The target is bacterial aspartate 1-decarboxylase.

Target sequence: MQITVMKGKIHRATVTDADLNYEGSLTVDMDLVDAAGMRVYEKVSVVNVNNGARFETYIIEGKRGSGEICLNGAAARLGMKGDKIIIITYAQVEEQELASDYTPKVVHVDEKNRKR

Starting minibinder sequence: GELSIEEKREIVRKFLRYAYIVNQKAANEEAPSEEEVAELRRYTRLVRSALGMEDDDEFVALAGRIEGMSPEERDALADELAAQ

Modelled complex:
Amino acid sequence: MQITVMKGKIHRATVTDADLNYEGSLTVDMDLVDAAGMRVYEKVSVVNVNNGARFETYIIEGKRGSGEICLNGAAARLGMKGDKIIIITYAQVEEQELASDYTPKVVHVDEKNRKR
Amino acid sequence: GELSIEEKREIVRKFLRYAYIVNQKAANEEAPSEEEVAELRRYTRLVRSALGMEDDDEFVALAGRIEGMSPEERDALADELAAQ
């Protein structure tokens, strides 16, 4: 039986900008994308823990080491600079093939969105 | 300071209503109004305080439960959470 599990998470990142005049997406510093096992254009679920909004979008490349987290297009209406967000990817897996010691890739960041 | 069960219930109901509105608009690529986002921000703060929900992962789980809920299901959830 297939189940959905959390694959990766960037926990409590700080939104650095919101750009309504761009196509809908989420710009994420590639250091964080790599650390969380995510990919450019991968679908992400986002929860804004300051305003309660929950939405889905896709990742676009942010400059490596910049700490950039930008809400683009329609997503720019769902948060503002300084808000904390949780960025989550999910995978569908066969339950019986999931390792008993499976853990998702969880990335914790500081106030400048650097890996801790 | 401690809120009554009825006060908690109303806070949770308001949070669930605004979360539904904003999340539905987001899913339909529709921009929520500034007021809708502001109300959701307000009730997010109030509901987390009312329920003692300091853990962001717990809040993420709550936010995910409302997906696909009817108004009746949201009311039942408000009753459930207020009773805790």

All structures and outcomes described here are computed predictions, not measurements.

The starting design is the first template, the best design so far, against which each round is compared. What does D56W/F59D do to it? In the binder's third helix, D56 forms a salt bridge with the target's R12 and rests against its V49 and I86, while F59 lies on the target's V47, V49 and G52.

The pair is predicted to be severely damaging, and no reliable binding pose emerges. Tryptophan cannot supply the salt bridge, and aspartate brings charge to a nonpolar patch, so either replacement could be responsible.

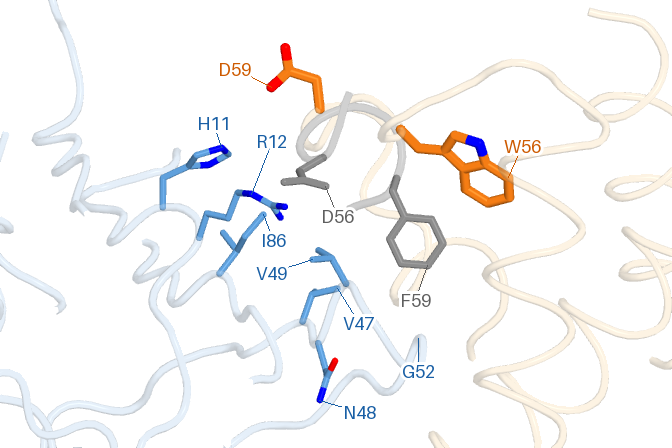
D56W/F59D laid onto the template's pose near the target's R12, V47 and V49, with old side chains gray, new ones orange and target residues blue. Dashes in these pictures mark polar contacts in a single prediction; the discussion ignores those that don't recur across predictions.

How does R48P/V60I fare? The binder's R48, in the second helix, hydrogen bonds to the backbone of the target's V49. V60, in the third, touches the target's V47 and I86.

It underperforms badly in silico, and the complex cannot be modelled with confidence. Proline cannot donate a hydrogen bond and tends to break helices, making it the likelier culprit, although isoleucine's extra bulk may contribute.

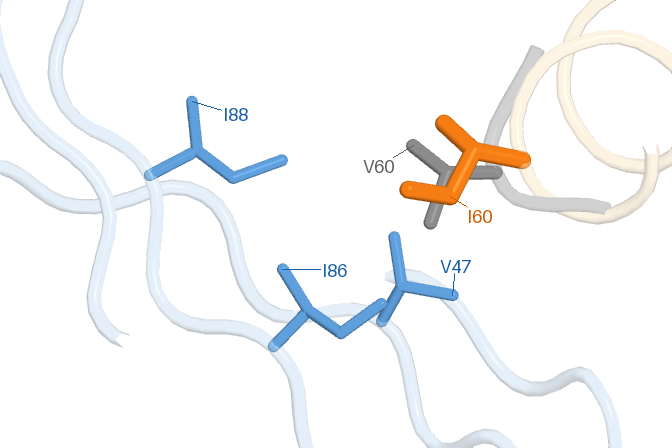
V60I beside the target's V47, I86 and I88.

What follows from V22P/D56E? V22, in the binder's first helix, only grazes the target's A53 and L78, while D56 pairs with the target's R12.

The predicted effect is strongly negative, with no dependable pose. Glutamate keeps the charge but reaches farther, and proline may distort the first helix. Because they come together, this round cannot show whether glutamate alone would be tolerated.

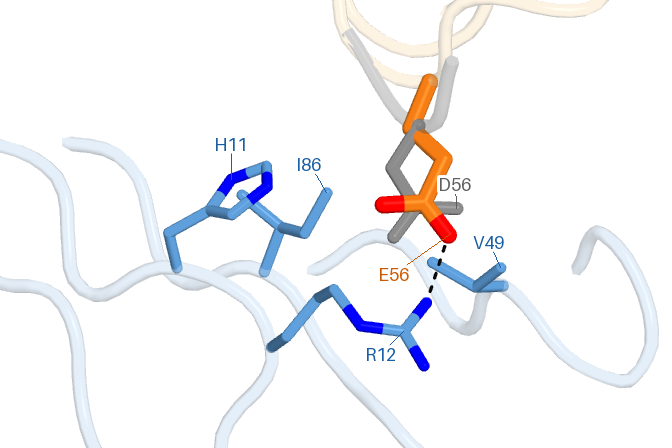
D56E near the target's H11, R12, V49 and I86.

Next is N23M/F59I: how does it compare? The binder's N23, in the first helix, leans on the target's R54 and hydrogen bonds to its backbone. F59 covers the target's V47, V49 and G52.

Heavy damage is predicted, and the binder's placement becomes uncertain. Methionine lacks asparagine's hydrogen-bonding amide, and isoleucine trades a broad, flat ring for a branched shape. Keeping position 59 hydrophobic is not sufficient in this pairing.

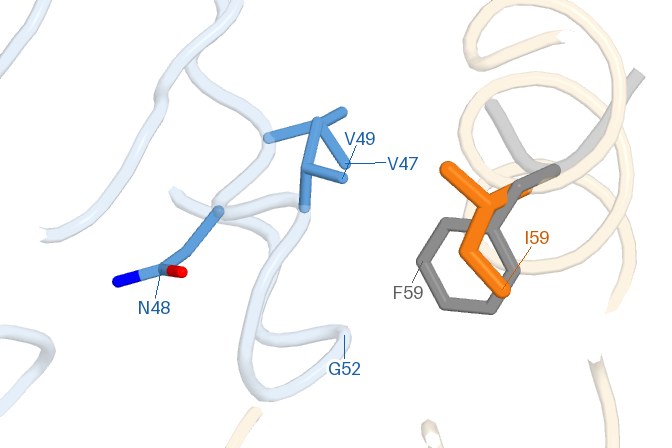
F59I next to the target's V47, V49 and G52.

What happens with R48H/V60M? These replace the arginine that bonds to the backbone of the target's V49 and the valine that sits against its V47 and I86.

This variant falls far below the template in silico, without a convincing pose. Histidine may be too short to reach the backbone, or methionine too long for the valine's space. Both explanations fit R48P/V60I as well, where the arginine is also lost and position 60 also grows.

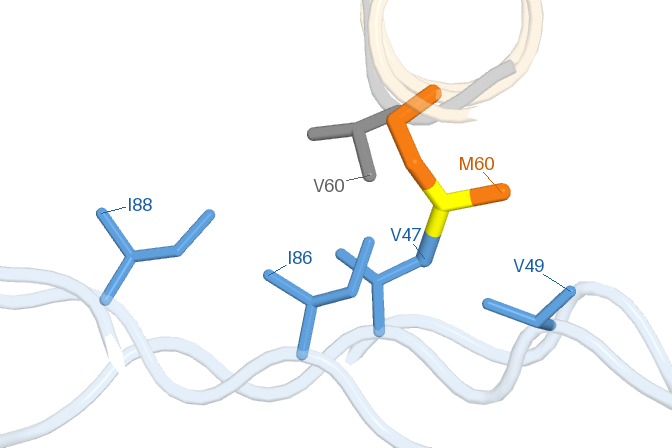
V60M among the target's V47, V49, I86 and I88.

What is the effect of N28R/G64A? N28, in the binder's first helix, has no lasting contact with the target, and G64, in the third, just brushes the target's R54.

The pair is predicted to be advantageous and becomes the template. R28 makes no stable contact either, A64 still only brushes R54, and the binder's D56 loses touch with the target's I86. The contacts do not explain the gain. Alanine may steady the helix better than flexible glycine, but neither replacement is tested alone.

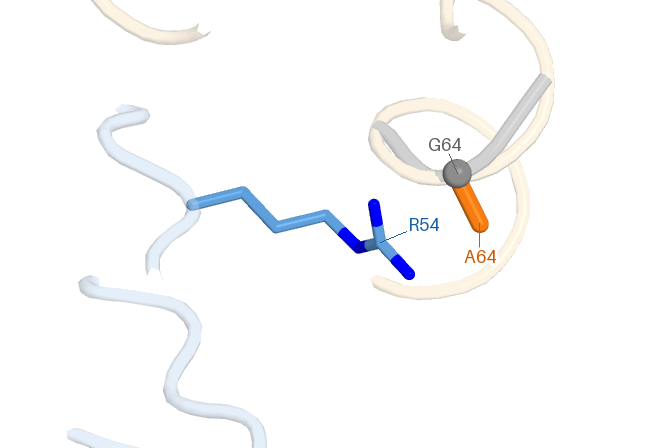
G64A near the target's R54.

With those replacements in place, what does L3A/A63L do? The binder's L3, early in the first helix, makes no persistent target contact. A63, in the third helix, lightly touches the target's V47 and R54.

It outperforms the template in silico and is carried forward. L63 settles against the target's G52, while the binder's N23 gains a hydrogen bond to the G52 backbone and contact with the target's A53. Some packing is lost, between the binder's T44, F59 and V60 and the target's G52, V47 and I86, respectively. Leucine plausibly fills space that a glycine leaves open, though A3, which stays off the interface, may share the credit.

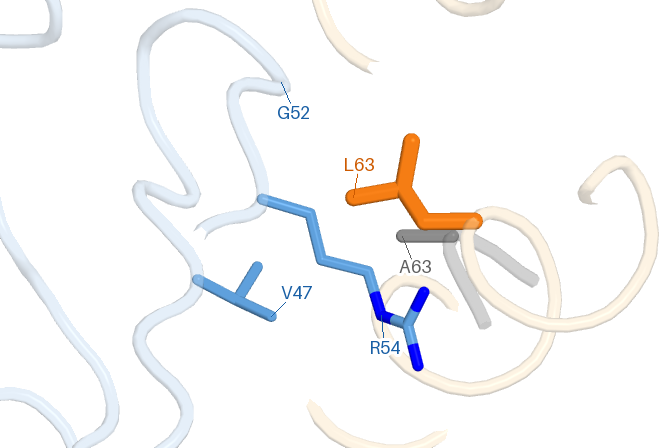
A63L beside the target's V47, G52 and R54.

How does this new template respond to D56F/L63D? The binder's D56 bridges to the target's R12 and touches its V49, and L63 lies over the target's G52.

The predicted effect is sharply negative, leaving no trustworthy pose. As in the first round, an aromatic ring displaces a charge partner while an aspartate lands on a packing site. Both probably mismatch their surroundings.

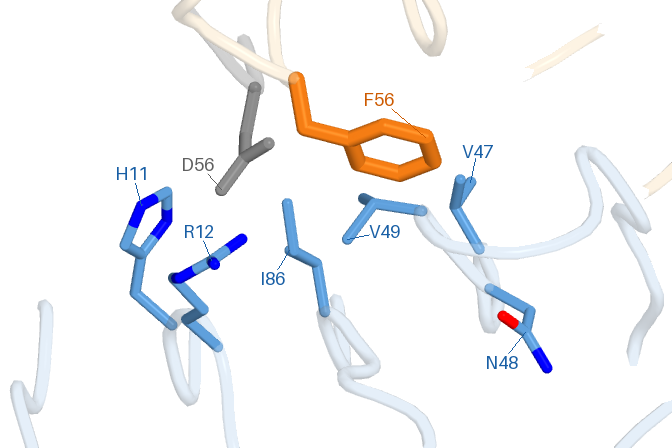
D56F laid onto the template's pose near the target's R12, V49 and I86.

What about L40R/R41Y, in the binder's second helix? L40 rests on the target's N51 and G52. R41 lies along the target's N51 and M80 and forms a salt bridge with its D83.

The combination is predicted to be damaging. R40 hydrogen bonds to the backbone of the target's N51 and touches A53 instead of G52. Y41 spreads over the target's N50, N51, M80 and D83, hydrogen bonding to N51 and D83, and the binder's A26 reaches the target's L78. However, the salt bridge is gone, and the binder's N23 loses its backbone hydrogen bonds and its contact with the target's A53. These losses seem to outweigh the new contacts.

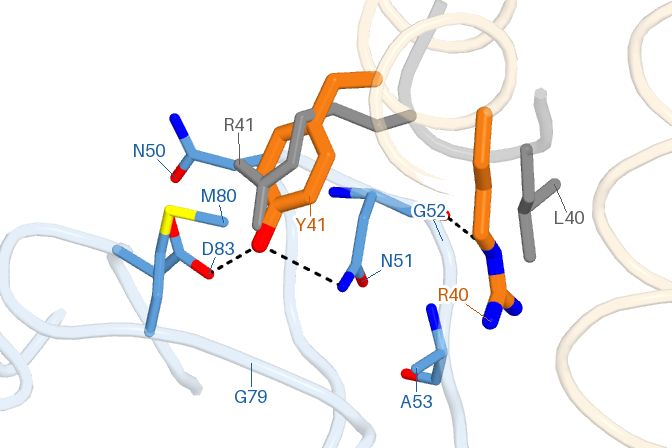
L40R/R41Y with the target's N51, G52, A53, M80 and D83.

Where does R41N/T44I lead? R41 is the binder's partner for the target's D83. T44, a helical turn away, nestles against the target's N50 and N51 and hydrogen bonds to the backbone of N51 and G52.

The variant does far worse in silico and finds no credible pose. Asparagine is short and uncharged, and isoleucine lacks threonine's hydroxyl, so the second helix probably loses neighboring polar anchors together.

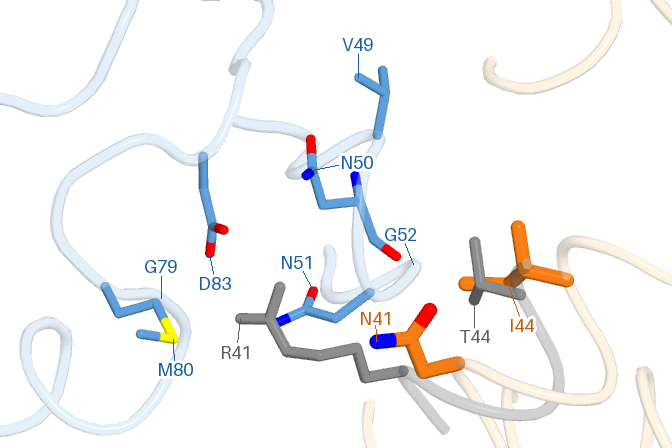
R41N/T44I near the target's N50, N51, G52 and D83.

How does R41Y/A64E perform? The binder's R41 pairs with the target's D83, while A64 has only a glancing contact with the target's R54.

The predicted effect is negative. Y41 again covers the target's N50, N51, M80 and D83, with a hydrogen bond to D83. E64 packs against the target's R54 and hydrogen bonds to its Y90, and the binder's L63 picks up the target's V47. Both tyrosine variants add contacts yet underperform, suggesting that a neutral hydrogen bond is a poor substitute for the salt bridge, although each carries a second replacement.

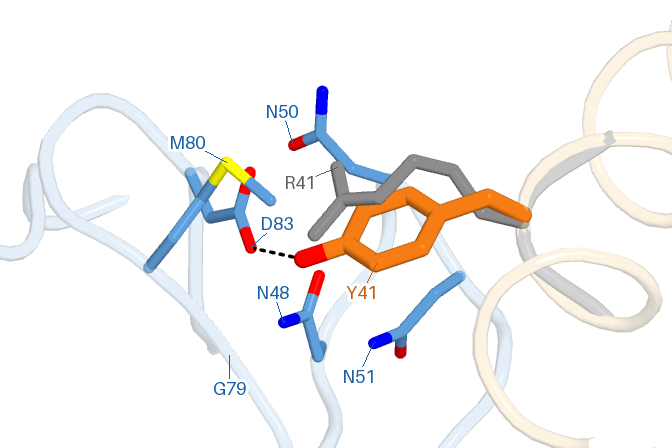
R41Y beside the target's N50, N51, M80 and D83.

What comes of R41K/D56M? The binder's R41 and D56 form salt bridges with the target's D83 and R12, respectively.

The pair is predicted to be highly damaging, with no well-defined pose. Lysine keeps the positive charge but lacks arginine's reach and forked tip, while methionine has no charge to offer R12. Both salt bridges may therefore be lost at once.

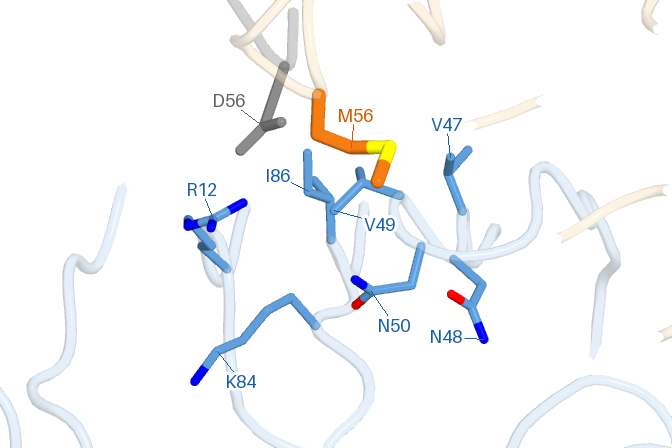
D56M laid onto the template's pose near the target's R12, V49 and I86.

And what of R41K/A64V? Besides pairing with the target's D83, the binder's R41 touches its N51 and M80, while A64 skims its R54.

This variant underperforms in silico, though less drastically than R41K/D56M. K41 keeps only the N51 contact, and V64 still just skims R54. The binder's N23 loses its links to the target's G52 and A53, its T44 shifts packing from the target's N50 to G52, and its L63 gains the target's V47. Positive charge alone appears insufficient at position 41, though valine may also suit the helix poorly. Since a pose survives here, D56M probably contributes to the previous round's larger loss.

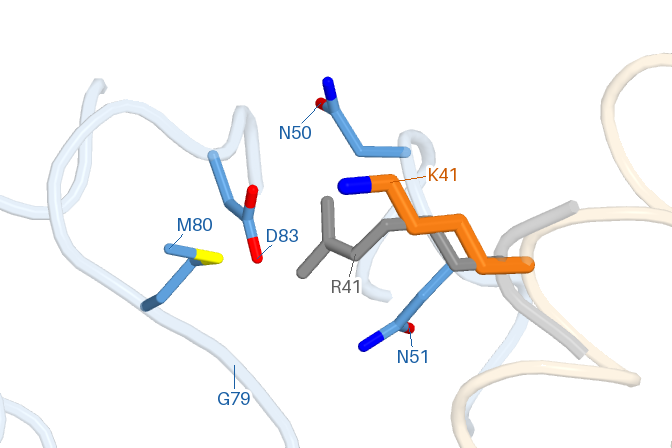
R41K near the target's N51, M80 and D83.

What does P32L/E67D do in the binder's loops? P32 touches the target's L78, and E67 forms a salt bridge with the target's R54.

A negative effect is predicted. L32 and D67 both keep those interactions, and the binder's A26 and L63 add contacts with the target's L78 and V47. The contacts leave the decline unexplained; perhaps the loop benefits from proline's rigidity, or the shorter acid strains to reach R54.

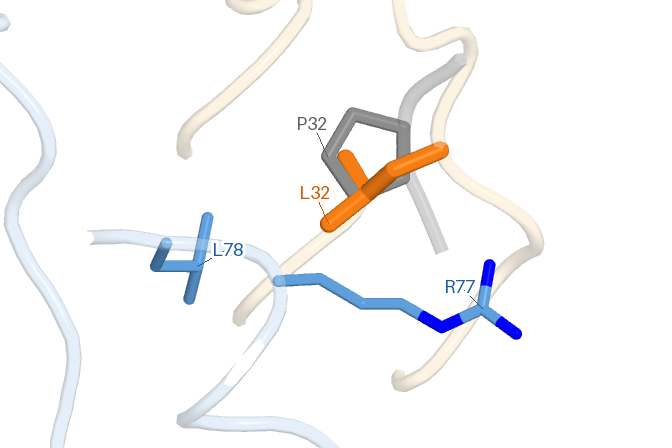
P32L beside the target's R77 and L78.

How does L40V/R48K compare? The binder's L40 spans the target's N51 and G52, and R48 hydrogen bonds to the backbone of the target's V49.

It is predicted to be very damaging. K48 preserves the hydrogen bond, but V40 reaches only N51. Valine may leave a gap over G52 and is less comfortable in a helix than leucine, though a cost from lysine cannot be excluded.

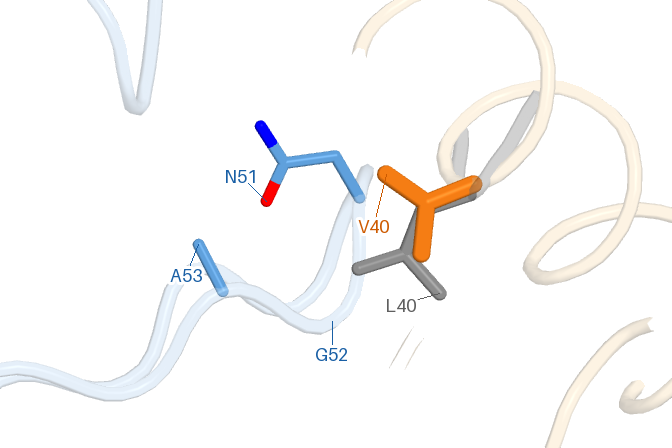
L40V near the target's N51, G52 and A53.

What results from L40V/E67G? The binder's L40 sits on the target's N51 and G52, while E67 pairs with the target's R54.

The variant trails the template by a wide margin in silico. V40 again misses G52, and G67 has no lasting target contact, so the salt bridge disappears. Large losses in both valine variants point toward a need for leucine's reach, although neither isolates it.

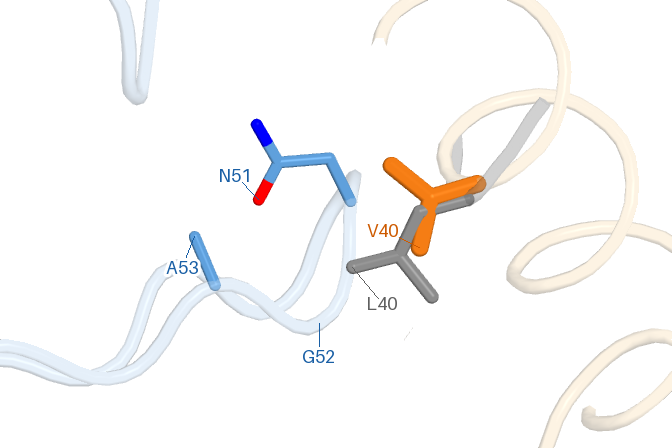
L40V with the target's N51, G52 and A53.

The best design overall carries L3A/N28R/A63L/G64A. It far outperforms the starting design in silico, and its interface is predicted with confidence.

Final sequence: GEASIEEKREIVRKFLRYAYIVNQKAAREEAPSEEEVAELRRYTRLVRSALGMEDDDEFVALLARIEGMSPEERDALADELAAQ

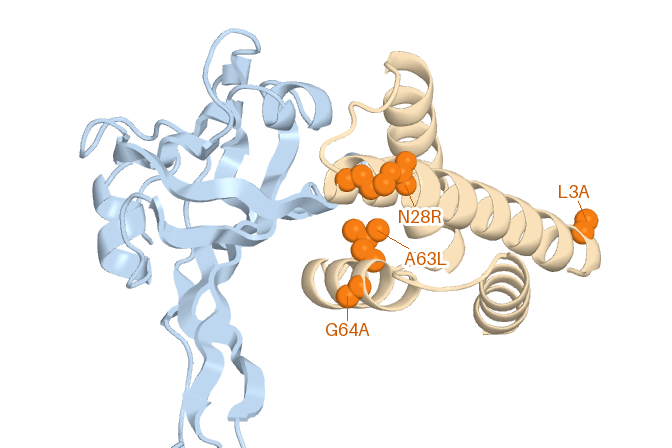
The whole final complex, with the target pale blue, the binder pale orange and side chains that differ from the start as orange spheres.

For this target, the predictions favor a binder that grips the stretch from V47 to R54 with both hydrogen bonds and nonpolar packing. The binder's N23, T44 and R48 supply hydrogen bonds to the target's backbone, calling for an amide, a small hydroxyl and a long donor. Its L40, F59, V60 and L63 cover the target's V47, V49, N51 and G52, favoring leucines, an aromatic ring and a compact valine, while its P32 meets the target's L78. Around this core, the binder's R41 pairs with the target's D83, and its acidic D56, D57 and E67 pair with the target's R12, K9 and R54. Alanine is the favored choice at binder position 64.

The predictions disfavor prolines within the helices, aspartate at the packing positions, a shorter residue at 40, and the replacements tried for R41 and D56, even those that keep the charge. Because replacements come in pairs, these individual preferences remain inferences. Extra contacts are no guarantee of better predicted binding, and the designs that fare best keep the existing salt bridges and backbone hydrogen bonds intact.